# Side-chain changes in a minibinder against the ribonuclease P protein

The starting design is a 69-residue helical minibinder that rests its second and third helices against the ribonuclease P protein component from Eubacteriales.

Target sequence: MDVYRIKKNAEFRAVYKRGKSFSNNLLVLYVYMNRKNVNRLGVSVSKKVGKSVVRNRIKRLIKESFRLNSDYMKVENGYDLVFIARKASNGKSYVEINNSVKNLIKKAGLYK

Starting binder sequence: SRARRKFAALRARMLTYTARNPASSPGFNERAREFHDELAALIDEDDSLIRPVAEQAAIYYDRLLEPDQ

The predicted pose of the binder on its target:
Amino acid sequence: MDVYRIKKNAEFRAVYKRGKSFSNNLLVLYVYMNRKNVNRLGVSVSKKVGKSVVRNRIKRLIKESFRLNSDYMKVENGYDLVFIARKASNGKSYVEINNSVKNLIKKAGLYK
Amino acid sequence: SRARRKFAALRARMLTYTARNPASSPGFNERAREFHDELAALIDEDDSLIRPVAEQAAIYYDRLLEPDQ
Repeated sequence: MDVYRIKKNAEFRAVYKRGKSFSNNLLVLYVYMNRKNVNRLGVSVSKKVGKSVVRNRIKRLIKESFRLNSDYMKVENGYDLVFIARKASNGKSYVEINNSVKNLIKKAGLYK
Repeated sequence: SRARRKFAALRARMLTYTARNPASSPGFNERAREFHDELAALIDEDDSLIRPVAEQAAIYYDRLLEPDQ
């Protein structure tokens, strides 16, 4: 199943302006109810986290973790989720990234 | 703190830039993405900046023509 992505400036703005924030050692998450009955993903990895190869790997791991958790998440209202990778994400395994993603989804109350 | 001084300086640079450069200006979107990247980096330095960084990013998105993919 493909991952729905946040694409428009207005959508990112709403998440940052009105969304709730959650954090752990590896990631920060902003969550906004979009009322579109679909969960959508945004990912940001600062250049300070690492070089392009490192940043792209972290983006892929977050995207894959989100994709695999999608079936267990609430959909009725629809949520836009923006993950920001922190420096500590560099060098982490898929398991570590997935645990961090799951922790934030749980903190945000987004599991069914 | 040092992170809060960095945030204040970055915010001042962003405000100065947008006051002098309307959203239609050449290079505006690339500069906007650079500012966004700098904002995102600050949350590693001080968790108290997580909310203020989001607020500044939200203001800034009012001026972007389209997001970087």

Binder helix 2 runs past target S46, K47 and K48 and reaches target R86, which forms salt bridges with binder D44 and D47. Helix 3 covers a more aromatic surface, placing I50, A54, A57, A58 and Y61 along target Y30, Y16 and F12. All structures and outcomes here are computed, not measured.

## Trial 1: D37P and A40S

Predicted affinity following D37P and A40S falls sharply relative to the starting design. Binder D37 had hydrogen bonded to the backbone of target K47, while A40 grazed target S44, S46 and I84. The variant cannot be placed reliably. Proline removes the carboxylate and may distort helix 2, although its effect cannot be separated from that of the serine.

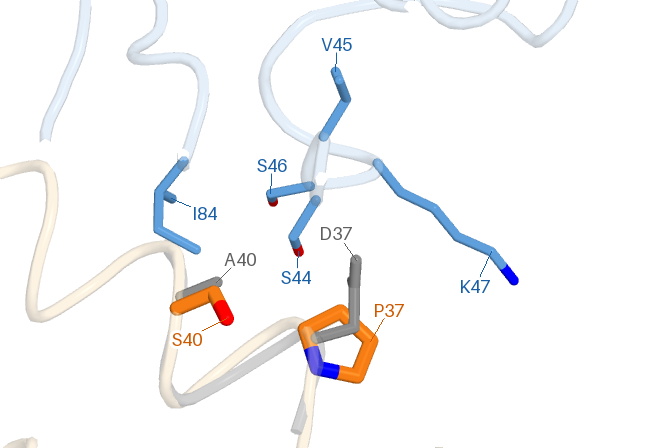
D37P and A40S overlaid on the earlier pose near target S46, K47 and I84, with old side chains gray, new ones orange and target residues blue. Dashes in these pictures mark polar contacts in a single prediction; the description keeps to bonds found in a majority of the models.

## Trial 2: D44W and L64Q

D44W with L64Q is expected to weaken binding greatly. Binder D44 had paired with target R86 and hydrogen bonded to the backbone of target K87, while L64 lay against target N9. No dependable complex emerges, plausibly because tryptophan cannot replace an acid beside these basic residues.

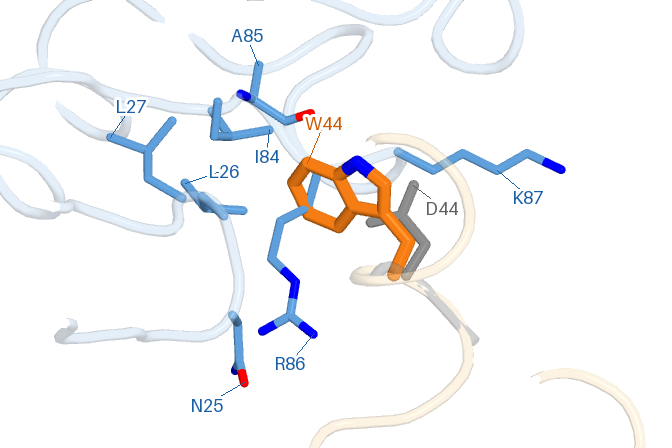
D44W overlaid on the earlier pose beside target R86 and K87.

## Trial 3: Y61E and D62R

Y61E with D62R makes modelled binding weaker. The binder shifts, and position 61 leaves target N9, F12, R13 and Y16 for target G42 and V82. Position 62 loses its salt bridge to target R13; the arginine reaches target F12, Y16 and Y32 but sits near the like charge of target R40. Hydrogen bonds from the binder backbone to target R86 and Y30 also disappear.

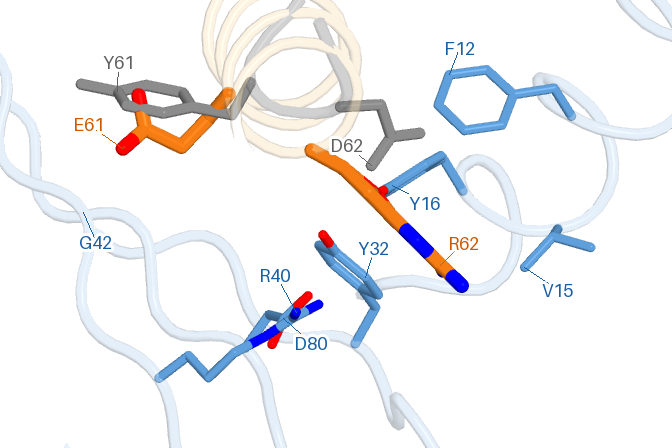
Y61E and D62R near target F12, Y16, Y32 and R40, with the old binder overlaid on the new pose.

## Trial 4: I50V and Y61R

The computed interaction of the I50V and Y61R variant loses much of its strength against the starting design, and its placement is uncertain. Valine shortens a side chain that rested on target V28 and Y30, while arginine brings positive charge toward target R13. Either could contribute.

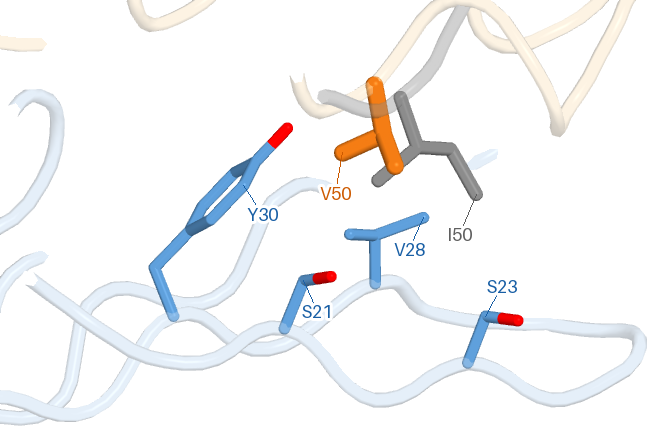
I50V overlaid on the earlier pose beside target V28 and Y30.

## Trial 5: Y61S

Following Y61S, predicted affinity drops steeply, leaving no convincing binding mode. Serine is too small to span target N9, F12, R13 and Y16 as the tyrosine did, which suggests that covering this patch matters. The starting design remains the best design so far.

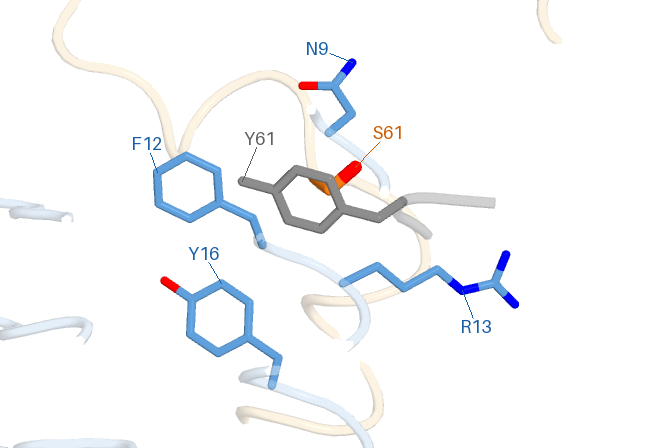
Y61S beside target N9, F12, R13 and Y16.

## Trial 6: A40T

A40T is expected to improve binding. Where alanine only brushed the target, threonine settles against target I84, and nearby binder D37 gains hydrogen bonds to target S46. The slightly larger side chain probably fills spare room and seats helix 2 more snugly. A40T is carried forward.

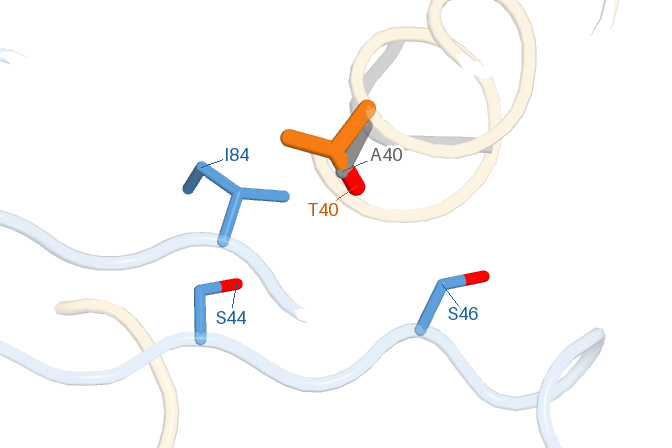
A40T beside target S44, S46 and I84.

## Trial 7: A54V

A54V makes predicted binding far weaker than in the best design so far. Binder A54 fits against target Y16 and Y30, whereas the valine variant finds no reliable fit. A branched side chain probably needs more room than these rings allow.

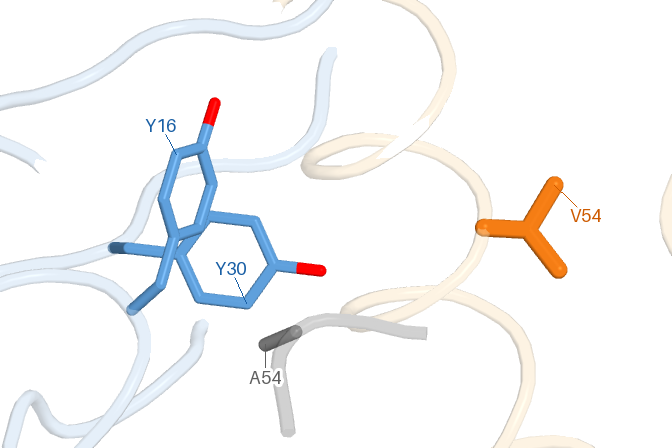
A54V overlaid on the earlier pose beside target Y16 and Y30.

## Trial 8: Q69A

The modelled interaction of the Q69A variant loses a great deal of strength, and no trustworthy pose remains. Binder Q69, at the end of the chain, had only glancing contact with target R5 and K7. The contacts do not explain so large a loss.

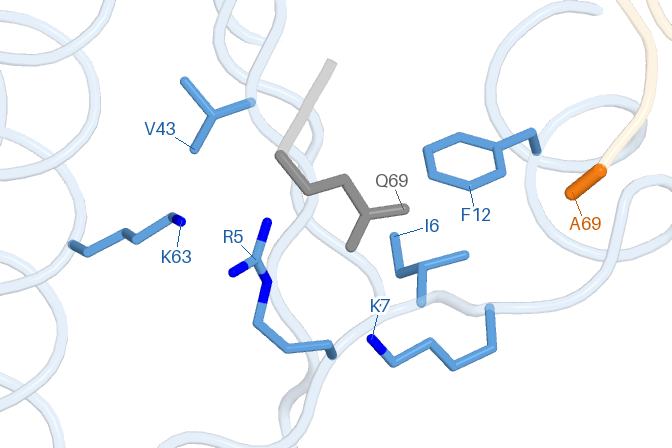
Q69A overlaid on the earlier pose near target R5 and K7.

## Trial 9: D47W

Computed affinity following D47W decreases greatly. Binder D47 had formed a salt bridge with target R86, and the variant has no well-defined position on the target. Lost charge pairing, added bulk or both may be responsible.

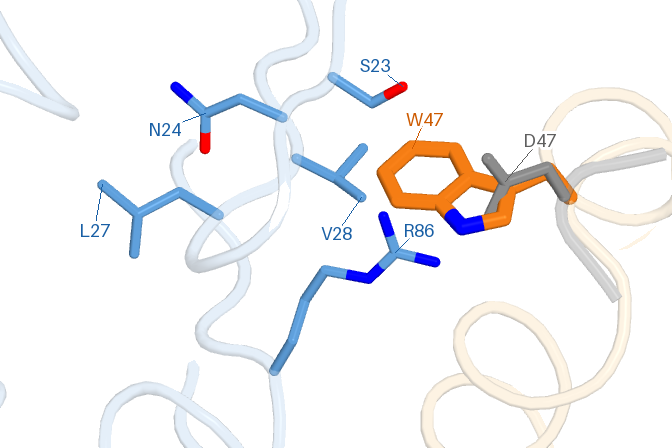
D47W overlaid on the earlier pose near target S23, V28 and R86.

## Trial 10: Y61M and Q69D

Y61M with Q69D is expected to leave binding about as it is. Methionine still covers target F12, R13 and Y16, though not N9, and binder D69 makes no lasting contact. A large hydrophobic side chain apparently can stand in for tyrosine where serine cannot. Neither change is kept.

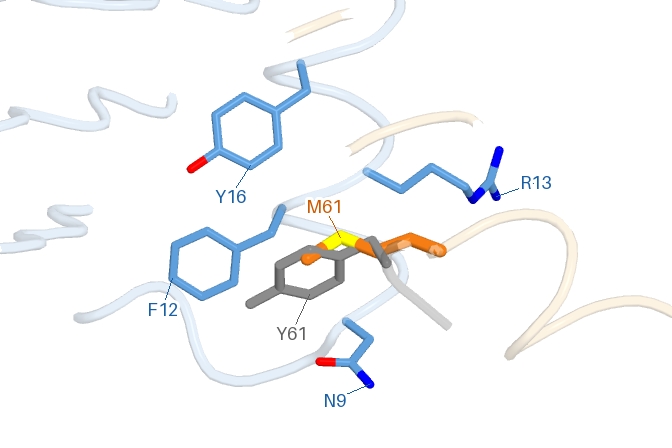
Y61M beside target N9, F12, R13 and Y16.

## Trial 11: A54G and D62G

A54G with D62G makes little difference to predicted binding. The glycines loosen contact with target Y16 and Y30 and with target R13, respectively, while binder A58 now meets R13, perhaps compensating. Position 54 seems to tolerate shrinking better than growing. The best design so far is unchanged.

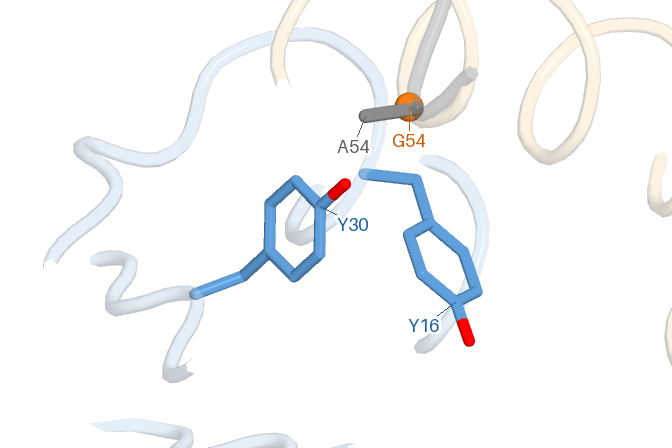
A54G beside target Y16 and Y30.

## Trial 12: T18L and L64G

The computed interaction of the T18L and L64G variant gains strength over the best design so far. Binder position 18, in helix 1, has no stable target contact, and position 64 skims target N9 before and after. The backbone of binder Y61 gains a hydrogen bond to N9, although bonds from H36 to target Y16 and from the D37 side chain to target S46 are lost. Glycine may let the loop settle differently, or leucine may stabilize the fold. Both are carried forward.

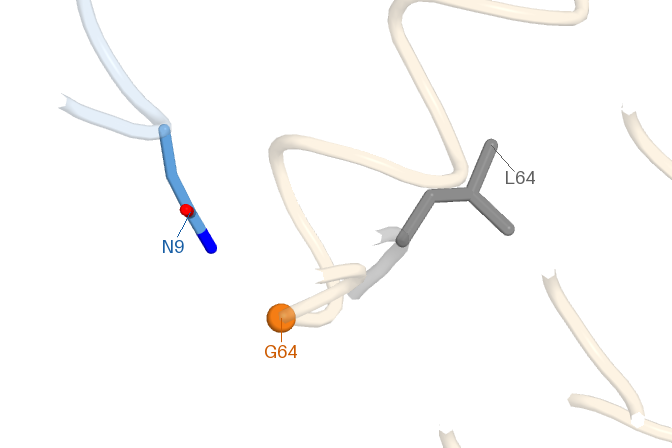
L64G beside target N9, with the old binder overlaid on the new pose.

## Trial 13: D37N and E55L

Predicted affinity following D37N and E55L decreases. Binder N37 keeps its backbone hydrogen bond to target S46 but loses the packing there and the contacts with target K47. Binder L55 gains contact with target K17. Both changes remove negative charge facing a basic target, which may outweigh that gain.

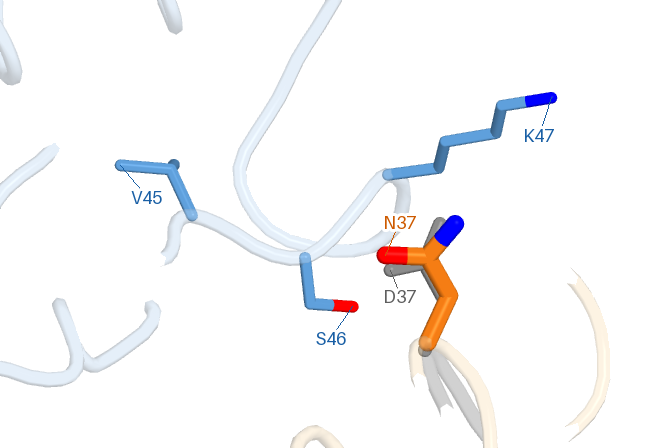
D37N beside target V45, S46 and K47.

## Trial 14: I43T and G64S

I43T with G64S is expected to weaken binding. Threonine adds a hydrogen bond to target R86, while serine loses touch with target N9. The binder shifts, gaining hydrogen bonds elsewhere, but its D37 lets go of target S46 and K47, and its K6 approaches the like-charged target K87. The new bonds apparently do not repay these costs.

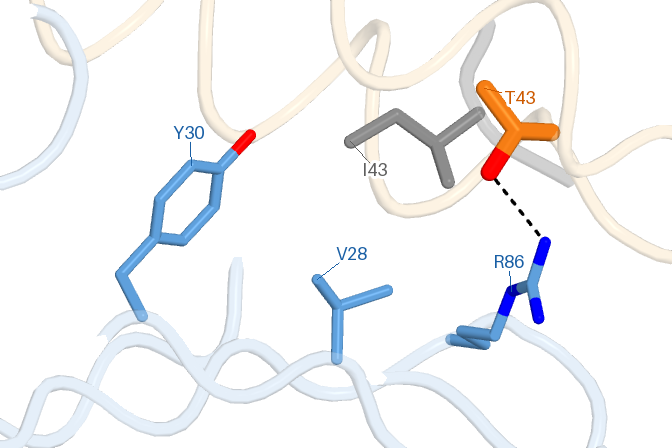
I43T near target V28, Y30 and R86.

## Trial 15: S25A

S25A makes modelled binding essentially no different. Neither side chain at this binder loop position holds a contact with the target, consistent with a neutral result. The change is not kept.

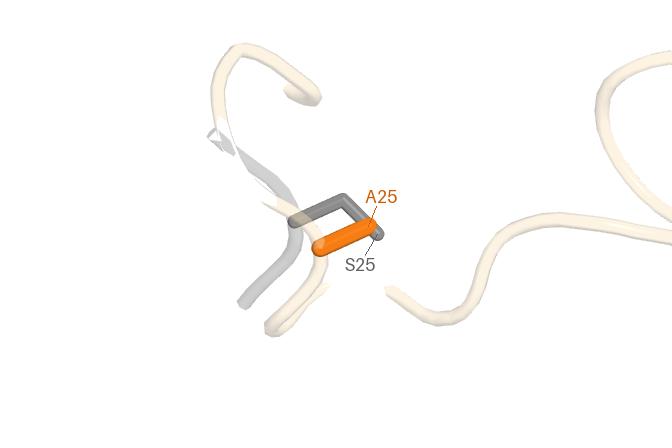
S25A, with no target residue near enough to show.

## Trial 16: R51Y and D62G

The predicted interaction of the R51Y and D62G variant gains strength. Binder R51 had hydrogen bonded to the backbone of target Y16 and G19; tyrosine instead lies against target S21, bonding to both its backbone and side chain. Binder G62 gives up a salt bridge to target R13, and P67 gains contact with target K8. The tyrosine is a plausible source of the gain, but it is not tested alone. Both changes are carried forward.

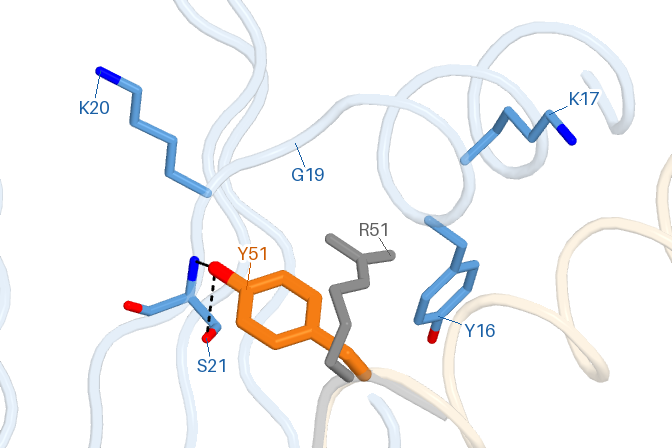
R51Y near target Y16, G19 and S21.

## Trial 17: A54F and A58E

Following A54F and A58E, computed affinity falls sharply, and the binder cannot be positioned with confidence. Both alanines sat against target Y16, with A54 also meeting target Y30 and A58 target K17. Crowding is a likely cause, in line with A54V, though the glutamate may contribute.

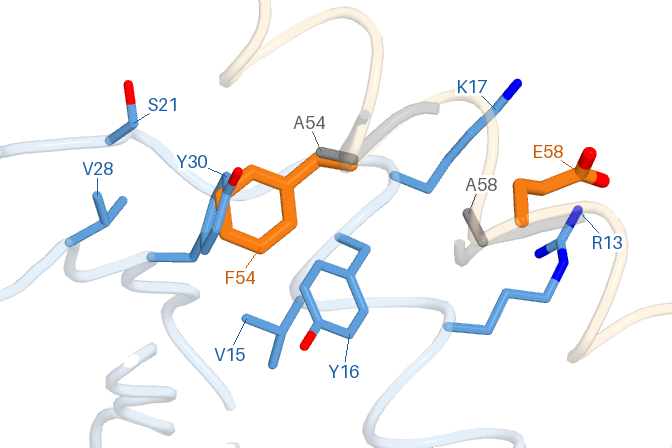
A54F and A58E overlaid on the earlier pose near target Y16, K17 and Y30.

## Trial 18: P67E

P67E is expected to weaken binding severely. Binder P67 had nestled against target K8, N9 and F12, and the variant yields no credible complex. Despite the nearby target lysines, this spot seems to suit a rigid, nonpolar ring better than a flexible acid.

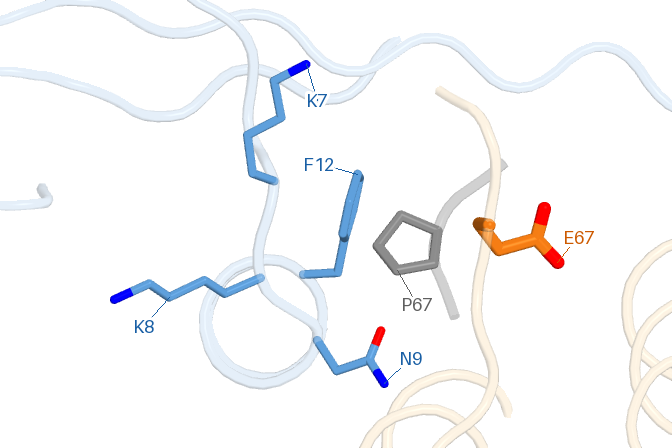
P67E near target K7, K8, N9 and F12.

## Trial 19: Y60L

Y60L makes predicted binding stronger. Neither residue at this helix 3 position touches the target consistently, so the contacts offer no explanation; an effect on the binder's own packing is possible. Y60L is kept.

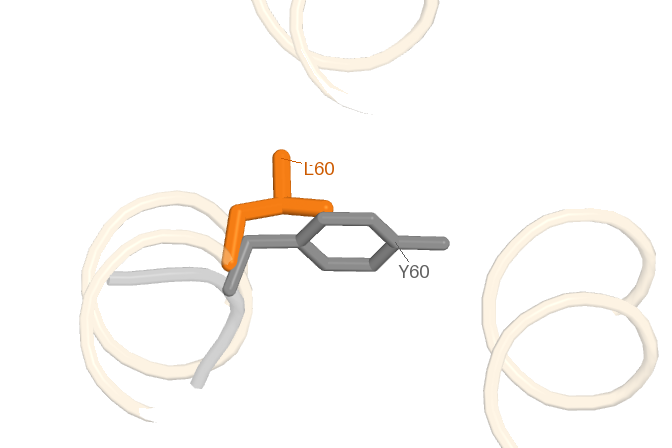
Y60L, with no target residue near enough to show.

## The best design overall

The best design combines T18L, A40T, R51Y, Y60L, D62G and L64G. It is predicted to bind far better than the starting design, with a confidently modelled interface.

Final binder sequence: SRARRKFAALRARMLTYLARNPASSPGFNERAREFHDELTALIDEDDSLIYPVAEQAAILYGRGLEPDQ

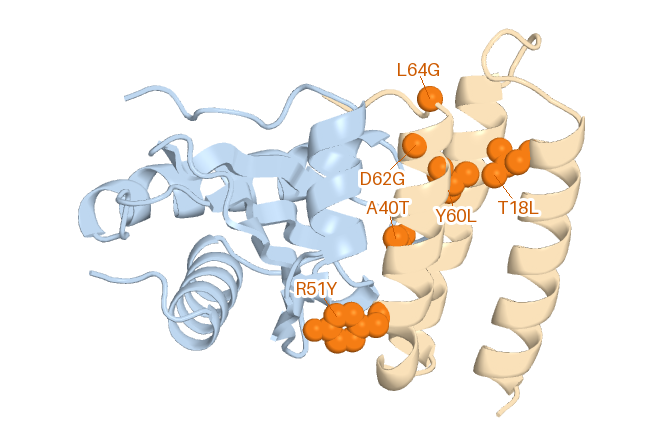
The final complex, with the target pale blue, the binder pale orange and side chains that differ from the start as orange spheres.

## What this target wants from a binder

Along helix 2 and the start of helix 3, the predictions favor acidic side chains: binder D37 beside target S46 and K47, and binder D44 and D47 paired with target R86. They also favor threonine over alanine at position 40, against target I84.

Further along helix 3, they favor a very small residue at position 54 against target Y16 and Y30, and a large hydrophobic one at 61 across target F12, R13 and Y16. The best design also keeps I50, A57 and A58 on the aromatic surface and P67 against target K7 to N9. Tyrosine at 51, facing target S21, and glycine at 64 are favored, though each only as part of a paired change.

The predictions argue against bulk at binder position 54, serine or charge at 61, replacing the acids at 37, 44 and 47, and the changes P67E and Q69A. Positions with little direct contact, such as 60 and 69, still deserve attention, since they can move predicted binding in either direction.